# Side chains at an antibody interface with a heavy metal-binding domain protein

The target, a heavy metal-binding domain-containing protein from Methanomassiliicoccales (possibly one domain of it): MIVTTTKEVPGRNYMIIGIAKGTGGGEERKKSVSEYCDEAISDLEDCARQMYADAVVAVSFSVTETGGEKHRRCQVLAYGTAVSFLDR

The starting antibody Fv: VH: DVQLVESGGGLVQPGGSRKLSCAASGFIVSENHMHWVRQAPEMGLEWVAYIRGFSDYKYYGDTVKGRFTISRDNPKNTLFLQMTSLRSEDTAMYYCARMTIVPPAGYELSSYWGQGTSVTVSS VL: NIMLTQSPSSLAVSAGERVTMSCKSTQSLYFKNMNQEFLAWYQQKPGQSPKLLIYWASTRYSGVPDRFTGSGSGTDFTLTINSVQPEDLAVYYCHQLNLDQTFGGGTKLEIK

This is the structural model for those sequences.
């Protein structure tokens, strides 16, 4: 499935289905931020598949770190617009 | 007009194989979510498999997983169900369907079905 | 897997009567991201393929007579036919629309 930060998919017109969301981390930090972003994207793709989306566009991330040096937690939210292609 | 025509059914021995075809017209198969649904004699409906539009992601019902394969031939605009290790409980009418379960905003959910092809698994 | 239980399994009524049938799910069918109930109702007349009646629990498909009404949410859903017609002789199936799709066992409607 195409998951992109751009608002468009080249060569494709689309209609909006809704917002797809995914999360990564939320635990005591054992991975890089990039690895938690990968988890969030995988979760977002699962959400979009359940919406029967053809793609997710305009994807953004929100990264939150909390706690002290010994108990640092990292949580990533990924979100974007789930779309259905119009050319059928 | 949207049309779906299934073929390739018939009598098959247990453990045998069969490939069902669904010829489509009025739309592009590779750009739509396509499904196989079956109905045993005097029984309800059972979802078998689907393949996503614009990709090759495939999903199977638990009763057929590992034995059946959904596929398509894009130049021929045709959907397939390859069945292997057939059992008597696979005896059913097999329907091909185009379903838009989550349409774009402002569009309506749609469901188009063929007339079915019968598969009988018997000695 | 999400299981759907339909009741009654069959019923017989006279034309013009009101009919209500139930579909119960083992899990909520509310999909929060779309604010929709992922449930549809199908009609299958003798010798025909299934036809869509209702989607998202309560939205009537184009061309479906307004005597067909879908309702319910979460795990409990109802199809109502307000004034049954002779052509409504069919088996009615509920269908949950999550990725691992399932159908109910059906409710057979007969007209006396």
């Amino acid at each position: 499935m195409i998951v992109t930060t751009t608002k468009e998919v080249p060569g494709r017109n689309y209609m909006i289905i809704g917002i797809a969301k995914g999360t990564g981390g939320g635990e005591e930090r054992k991975k890089s931020v990039s690895e938690y972003c990968d988890e969030a994207i995988s979760d977002l793709e699962d959400c979009a598949r359940q919406m029967y989306a053809d793609a997710v566009v305009a994807v953004s991330f929100s990264v939150t770190e909390t706690g002290g040096e010994k108990h640092r937690r990292c949580q990533v939210l990924a979100y974007g617009t789930a779309v259905s292609f119009l050319d059928r | 007009d949207v049309q779906l025509v299934e073929s390739g059914g018939g009598l098959v021995q247990p453990g045998g194989s069969r490939k069902l075809s669904c010829a489509a017209s009025g739309f592009i198969v590779s750009e739509n979510h396509m499904h196989w649904v079956r109905q045993a004699p005097e029984m309800g409906l059972e979802w078998v498999a689907y393949i996503r539009g614009f990709s090759d992601y495939k999903y199977y019902g638990d009763t057929v997983k590992g034995r059946f394969t959904i596929s398509r031939d894009n130049p021929k605009n045709t959907l397939f169900l390859q069945m292997t290790s057939l059992r008597s409980e696979d005896t059913a009418m097999y329907y091909c369907a185009r379903m838009t379960i989550v349409p774009p905003a402002g569009y309506e959910l749609s469901s188009y079905w063929g007339q079915g092809t019968s598969v009988t698994v018997s000695s | 897997n999400i299981m759907l239980t339909q009741s009654p399994s069959s019923l017989a009524v006279s034309a013009g009567e009101r009919v209500t049938m139930s579909c119960k799910s083992t899990q909520s069918l509310y999909f929060k991201n779309m604010n929709q109930e992922f449930l549809a109702w199908y009609q299958q007349k003798p010798g025909q393929s299934p036809k869509l009646l209702i989607y998202w629990a309560s939205t009537r498909y184009s061309g479906v007579p307004d005597r067909f009404t879908g309702s319910g949410s979460g795990t409990d859903f109802t199809l109502t036919i307000n004034s049954v017609q002779p052509e409504d002789l069919a088996v009615y199936y509920c269908h949950q629309l999550n990725l691992d799709q399932t159908f109910g066992g059906g409710t057979k409607l007969e007209i006396k």

The site included the target's helical residues R49, Q50 and M51, the adjoining loop at Y52 and A53, and strand residues M15, I17, D54 and F85, with R12, D87 and R88 in nearby loops. Numbering runs sequentially along each chain, without an antibody scheme. All structures and binding effects here were predicted by computation, and none was measured in a lab. Each variant was compared with the parent sequence, the best design up to that point.

## CDR-H3 and neighboring loops

The first variant changed P to S at heavy position 104 and L to I at light position 99, and it underperformed in silico. Heavy P104 had rested against target M15 and S84, while light L99 grazed R49 and Y52. No reliable pose emerged to explain the result, and the parent stayed.

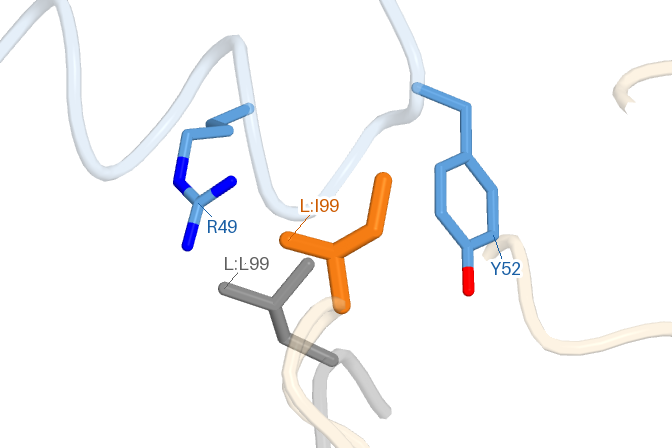
Light L99I beside target R49 and Y52, with the old side chain gray, the new one orange and target residues blue. Each close-up shows one of several predicted models, with close polar atoms joined by dashes; some don't hold up in repeat predictions, and the text doesn't count them.

Next came F to W at heavy position 54, Y to F at heavy 107 and F to H at light 31, a combination expected to hurt binding. Heavy F54 had lain against target R12, D54 and F85, heavy Y107 against M15 and L86, and light F31 against Q50 and M51. The variant could not be placed confidently, leaving the cause unclear, and was dropped.

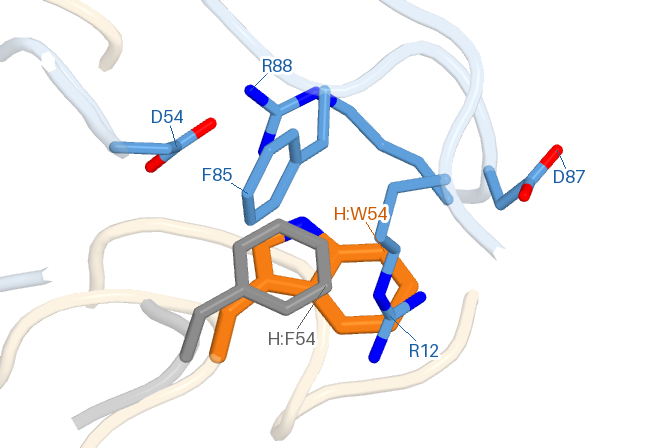
Heavy F54W laid onto the earlier pose, near target R12, D54, F85, D87 and R88.

Changing S to G at heavy position 55 and M to L at light 34 was expected to help. Heavy S55 had no steady contact, and glycine only brushed target M1. Light M34 had touched target I17 and M51, whereas leucine kept just I17, and heavy A105 lost a backbone hydrogen bond. These contacts did not readily explain the gain. The variant became the parent.

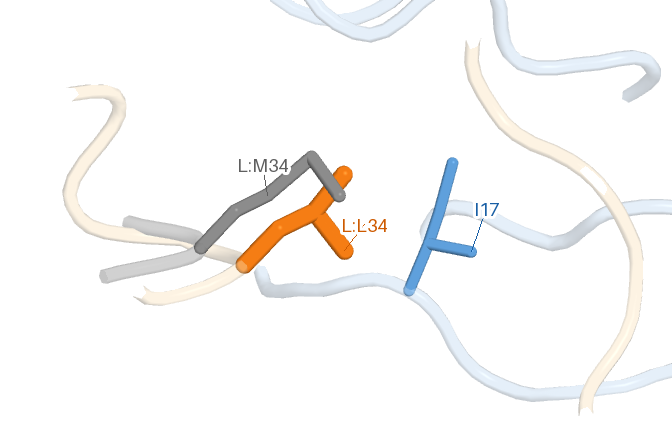
Light M34L beside target I17, with the old binder laid onto the new pose.

With Y to S at heavy position 57 and F to Y at light 38, the next variant outperformed its parent in silico. Heavy S57 hydrogen-bonded to target R49, where tyrosine had only packed. Light F38 had skimmed target Y52, but the added hydroxyl of Y38 bonded to the backbone of Q50, plausibly anchoring the light chain on the helix. Both changes were carried forward.

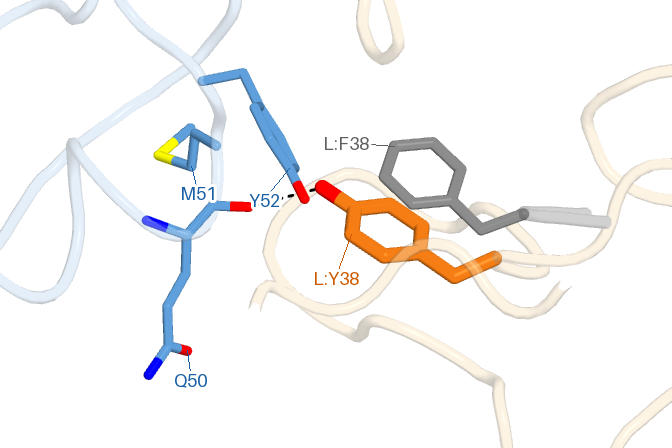
Light F38Y with target Q50, M51 and Y52.

Three heavy changes followed: P to G at position 104, Y to R at 107 and E to M at 108. Together they were expected to help. Heavy G104 gave up most of proline's packing on target M15 and S84. Heavy R107 traded tyrosine's contact with target L86 for salt bridges to D54 and D87 and a hydrogen bond to the F85 backbone. Heavy M108 settled against target Y52, where glutamate had made no steady contact. Salt bridges also appeared from heavy E31 to target R88 and heavy R98 to target D87. Better charge matching was a likely contributor, though no change was isolated. This became the parent.

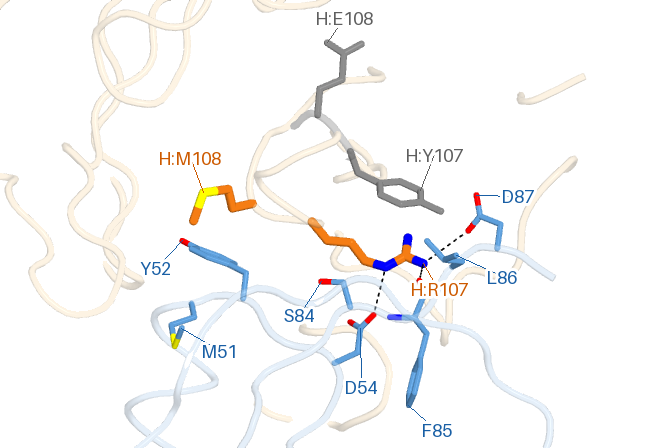
Heavy Y107R and E108M near target Y52, D54, F85 and D87, with the old binder laid onto the new pose.

## CDR-H2 and the light chain contacts

F to S at heavy position 54, paired with N to R at light 98, underperformed badly in silico. Serine barely reached target D54, where the ring had also covered R12 and F85. Light R98, like the asparagine before it, made only glancing contact. The pose shifted, heavy R107 lost its salt bridge to target D87, and the parent was kept.

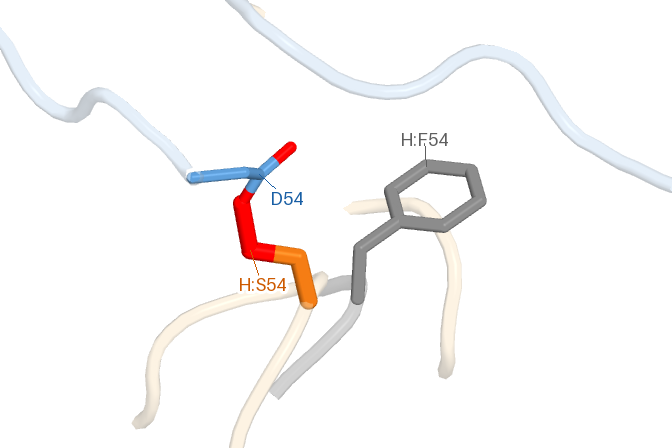
Heavy F54S beside target D54, with the old binder laid onto the new pose.

Another variant combined R to S at heavy position 52 with F to S at heavy 54 and was expected to hurt greatly. Neither serine held a steady contact, so both the arginine's hydrogen bond to the target A53 backbone and the ring's packing vanished. Serine was probably too short to span these gaps. Neither change was kept.

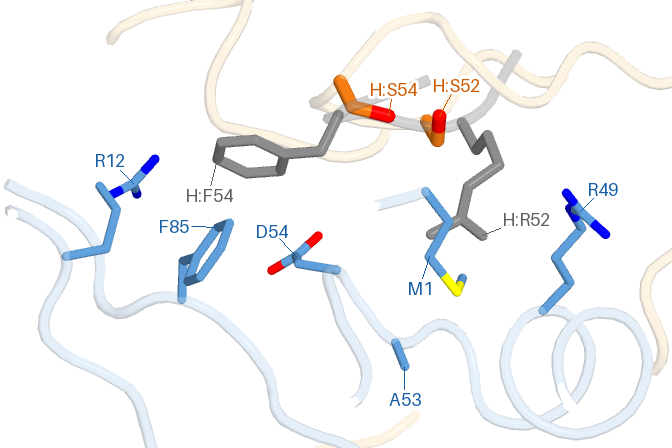
Heavy F54S and R52S near target R12, A53, D54 and F85.

For G to S at heavy position 104 with F to Y at light 31, the result was severe underperformance in silico. The antibody took a different pose, with heavy S104 brushing target I17 and M51 instead of M15. Light Y31 kept target Q50 but lost M51, perhaps because a hydroxyl suited that greasy spot poorly. The parent stood.

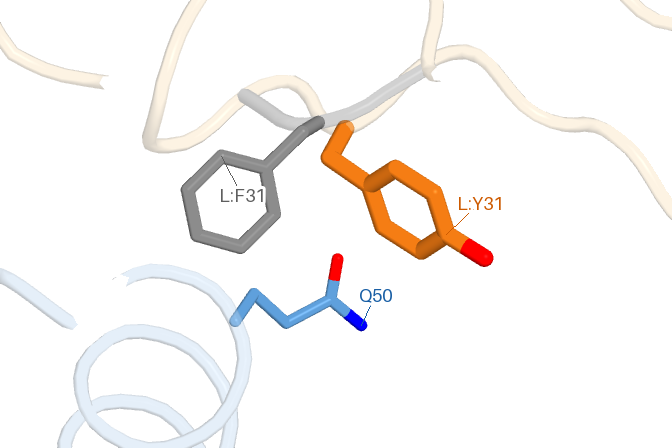
Light F31Y beside target Q50, with the old binder laid onto the new pose.

S to E at heavy position 57 and L to F at light 97 performed about level with the parent in silico. Heavy S57 by now only grazed target R49, and glutamate formed a salt bridge there. Light 97 kept its hydrogen bond to target Y52 through the backbone, which either residue could supply. The added charge pair brought no evident net gain, so the parent remained.

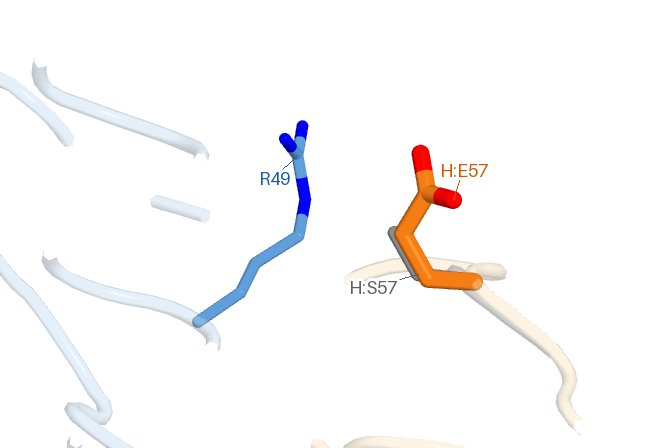
Heavy S57E with target R49.

Reverting S to Y at heavy position 57 and Y to F at light 38 was expected to hurt substantially. Heavy Y57 found no steady contact in place of serine's light touch on target R49, and light F38 lacked the hydroxyl that had bonded to the Q50 backbone. The pose moved, and heavy E31 lost its salt bridges to target R12 and R88. This supported the earlier pair without separating its members, and the reversion was discarded.

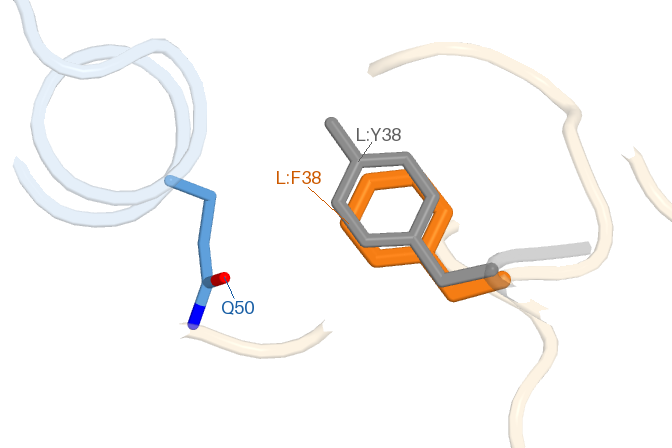
Light Y38F beside target Q50, with the old binder laid onto the new pose.

The variant with F to H at heavy position 54 and R to W at heavy 107 underperformed by a wide margin in silico. In a shifted pose, histidine still lay on target D54 and F85 and hydrogen-bonded to R12 and D87. Heavy W107 contacted target M51, Y52 and S84, but the arginine's salt bridges were gone. The new contacts apparently could not make up for those lost, and the parent was retained.

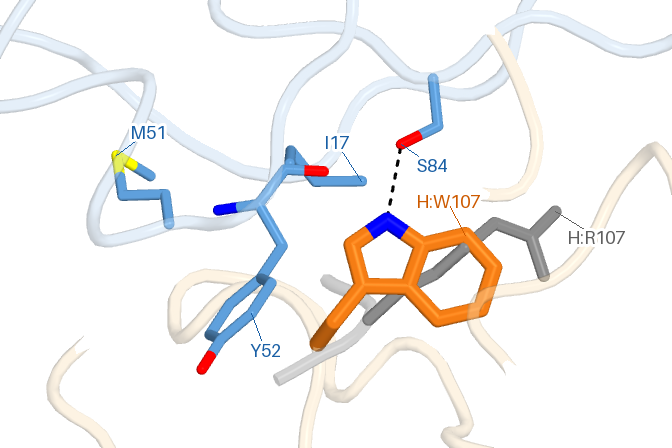
Heavy R107W among target I17, M51, Y52 and S84, with the old binder laid onto the new pose.

F to V at heavy position 54 plus F to I at light 31 was expected to hurt a great deal. Heavy V54 kept target D54 and F85 and reached I2, but lost R12. Light I31 no longer held target Q50 or M51. Hydrophobicity alone seemed a poor substitute for broad, flat rings, and the variant was set aside.

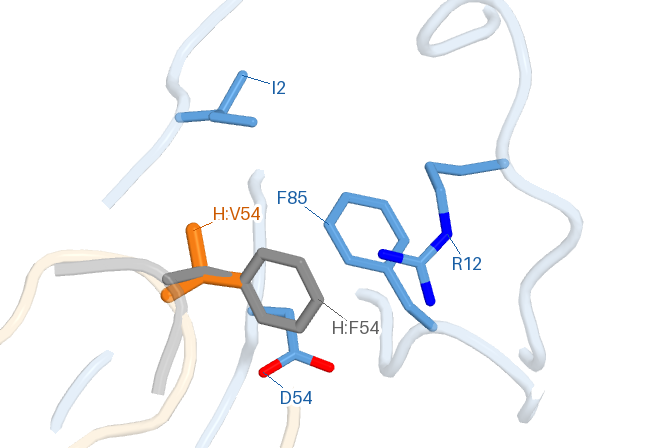
Heavy F54V with target I2, R12, D54 and F85.

On the heavy chain, N to Y at position 32, F to S at 54 and A to P at 105 together underperformed markedly in silico. Position 32 had no steady contact before or after, P105 lost alanine's faint touch on target M15, and S54 again gave up the ring's packing. The pose shifted, breaking the bond from heavy H33 to the target Y52 backbone. The parent was unchanged.

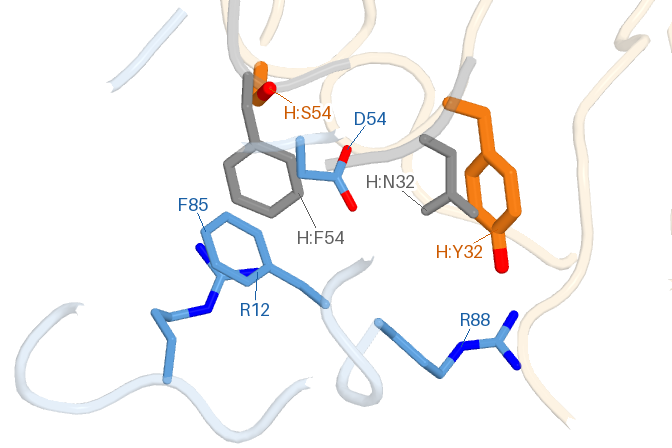
Heavy F54S and N32Y near target R12, D54, F85 and R88.

## Around target M51 and Y52

M to P at heavy position 108 with L to F at light 34 was expected to hurt considerably. Proline lost methionine's contact with target Y52 and may have constrained the loop. Light F34 kept target M51 but not I17. The antibody bound in a different modelled pose, and neither change was adopted.

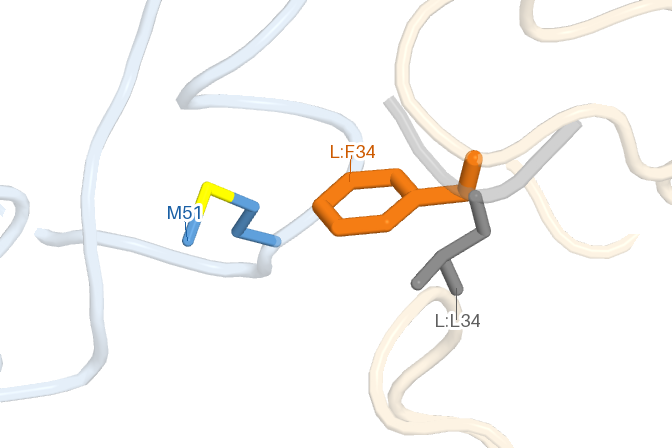
Light L34F beside target M51, with the old binder laid onto the new pose.

Two light changes, L to I at position 34 and Q to F at 101, underperformed heavily in silico. Light F101 packed on target Y52, which glutamine had only brushed, but light I34 lost target I17 and scarcely reached M51. Branching nearer the backbone may have fitted less well. The pose slid, some heavy chain salt bridges broke, and the parent stayed.

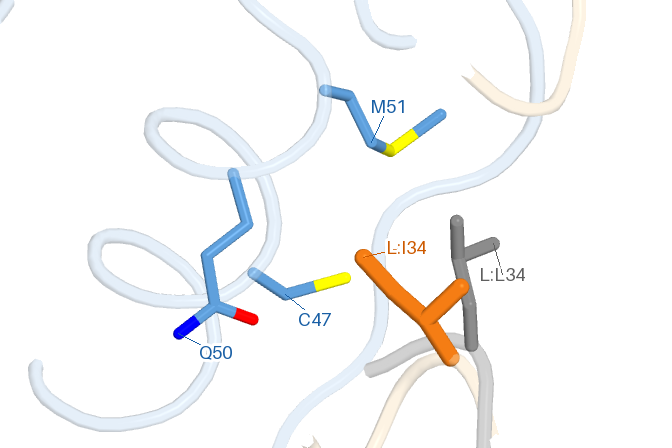
Light L34I near target C47, Q50 and M51, with the old binder laid onto the new pose.

Changing light F to V at position 31, Y to W at 38 and L to F at 97 was expected to hurt sharply. No dependable pose was obtained. Since light F97 had appeared in a neutral variant, suspicion fell more on losing F31's packing against target Q50 and M51, or Y38's bond to the Q50 backbone. The variant was dropped.

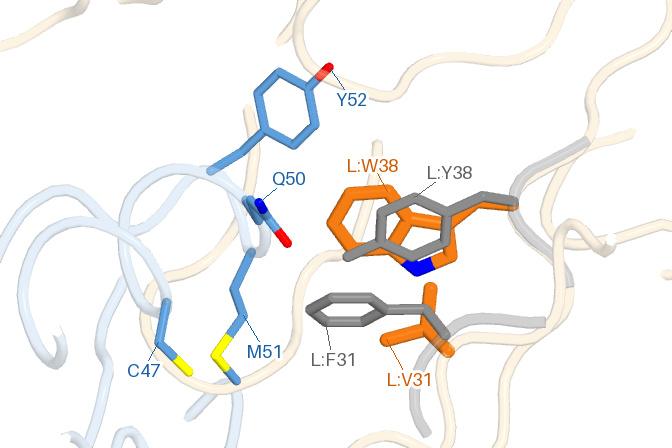
Light Y38W and F31V laid onto the earlier pose, near target C47, Q50, M51 and Y52.

P to I at heavy position 103 with L to Y at light 99 underperformed drastically in silico. Heavy P103 had only grazed target M15, while light L99 had nestled against R49, Q50 and Y52. Altered loop shape or crowding was possible, but there was no trustworthy pose to check. The parent was kept.

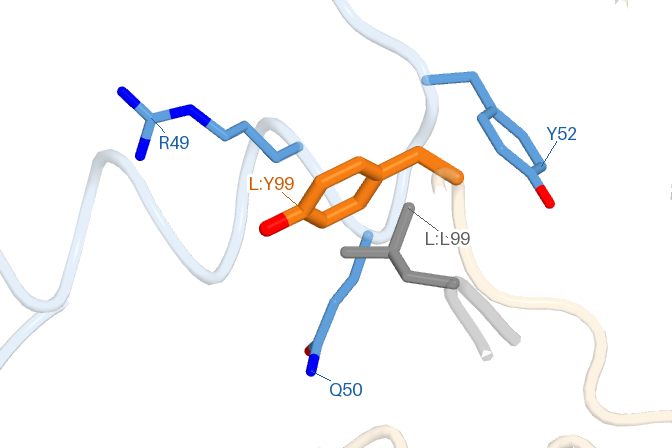
Light L99Y with target R49, Q50 and Y52.

## The whole interface

The best design overall: VH: DVQLVESGGGLVQPGGSRKLSCAASGFIVSENHMHWVRQAPEMGLEWVAYIRGFGDSKYYGDTVKGRFTISRDNPKNTLFLQMTSLRSEDTAMYYCARMTIVPGAGRMLSSYWGQGTSVTVSS VL: NIMLTQSPSSLAVSAGERVTMSCKSTQSLYFKNLNQEYLAWYQQKPGQSPKLLIYWASTRYSGVPDRFTGSGSGTDFTLTINSVQPEDLAVYYCHQLNLDQTFGGGTKLEIK

It carried heavy G55, S57, G104, R107 and M108, with light L34 and Y38. It far outperformed the start in silico, with moderate confidence in the predicted interface.

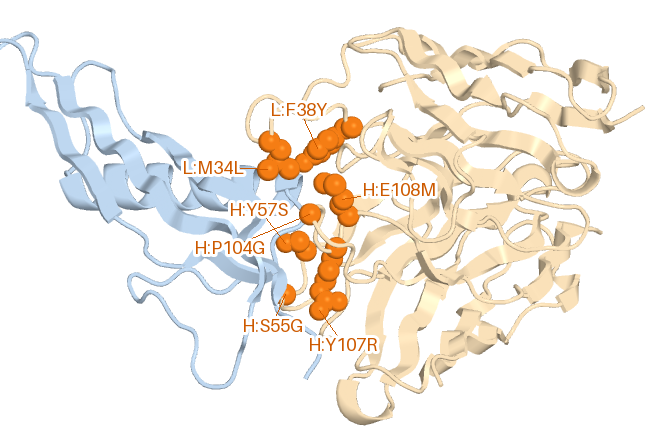
The final complex, with the target pale blue, the binder pale orange and side chains that differ from the start as orange spheres.

Because changes always came in groups, preferences at single positions remain inferences. The predictions favored surrounding target Y52 with heavy H33, Y50, M99 and M108 and light L99, with backbone hydrogen bonds holding that loop through heavy H33 and R52 and light L97. Along the target helix they favored phenylalanine at light 31, leucine at light 34 and tyrosine's hydroxyl at light 38. On the charged side they favored arginines at heavy 98 and 107 facing target D87 and, for R107, D54. Glutamate at heavy 31 matched target R12 and R88, beside a phenylalanine at heavy 54 lying over R12, D54 and F85.

Heavy 57 appeared to accept serine or glutamate. The predictions disfavored every variant that replaced heavy F54, light F31 or light L99, as well as those that removed heavy R107's charge or light Y38's hydroxyl, or put serine at heavy 104.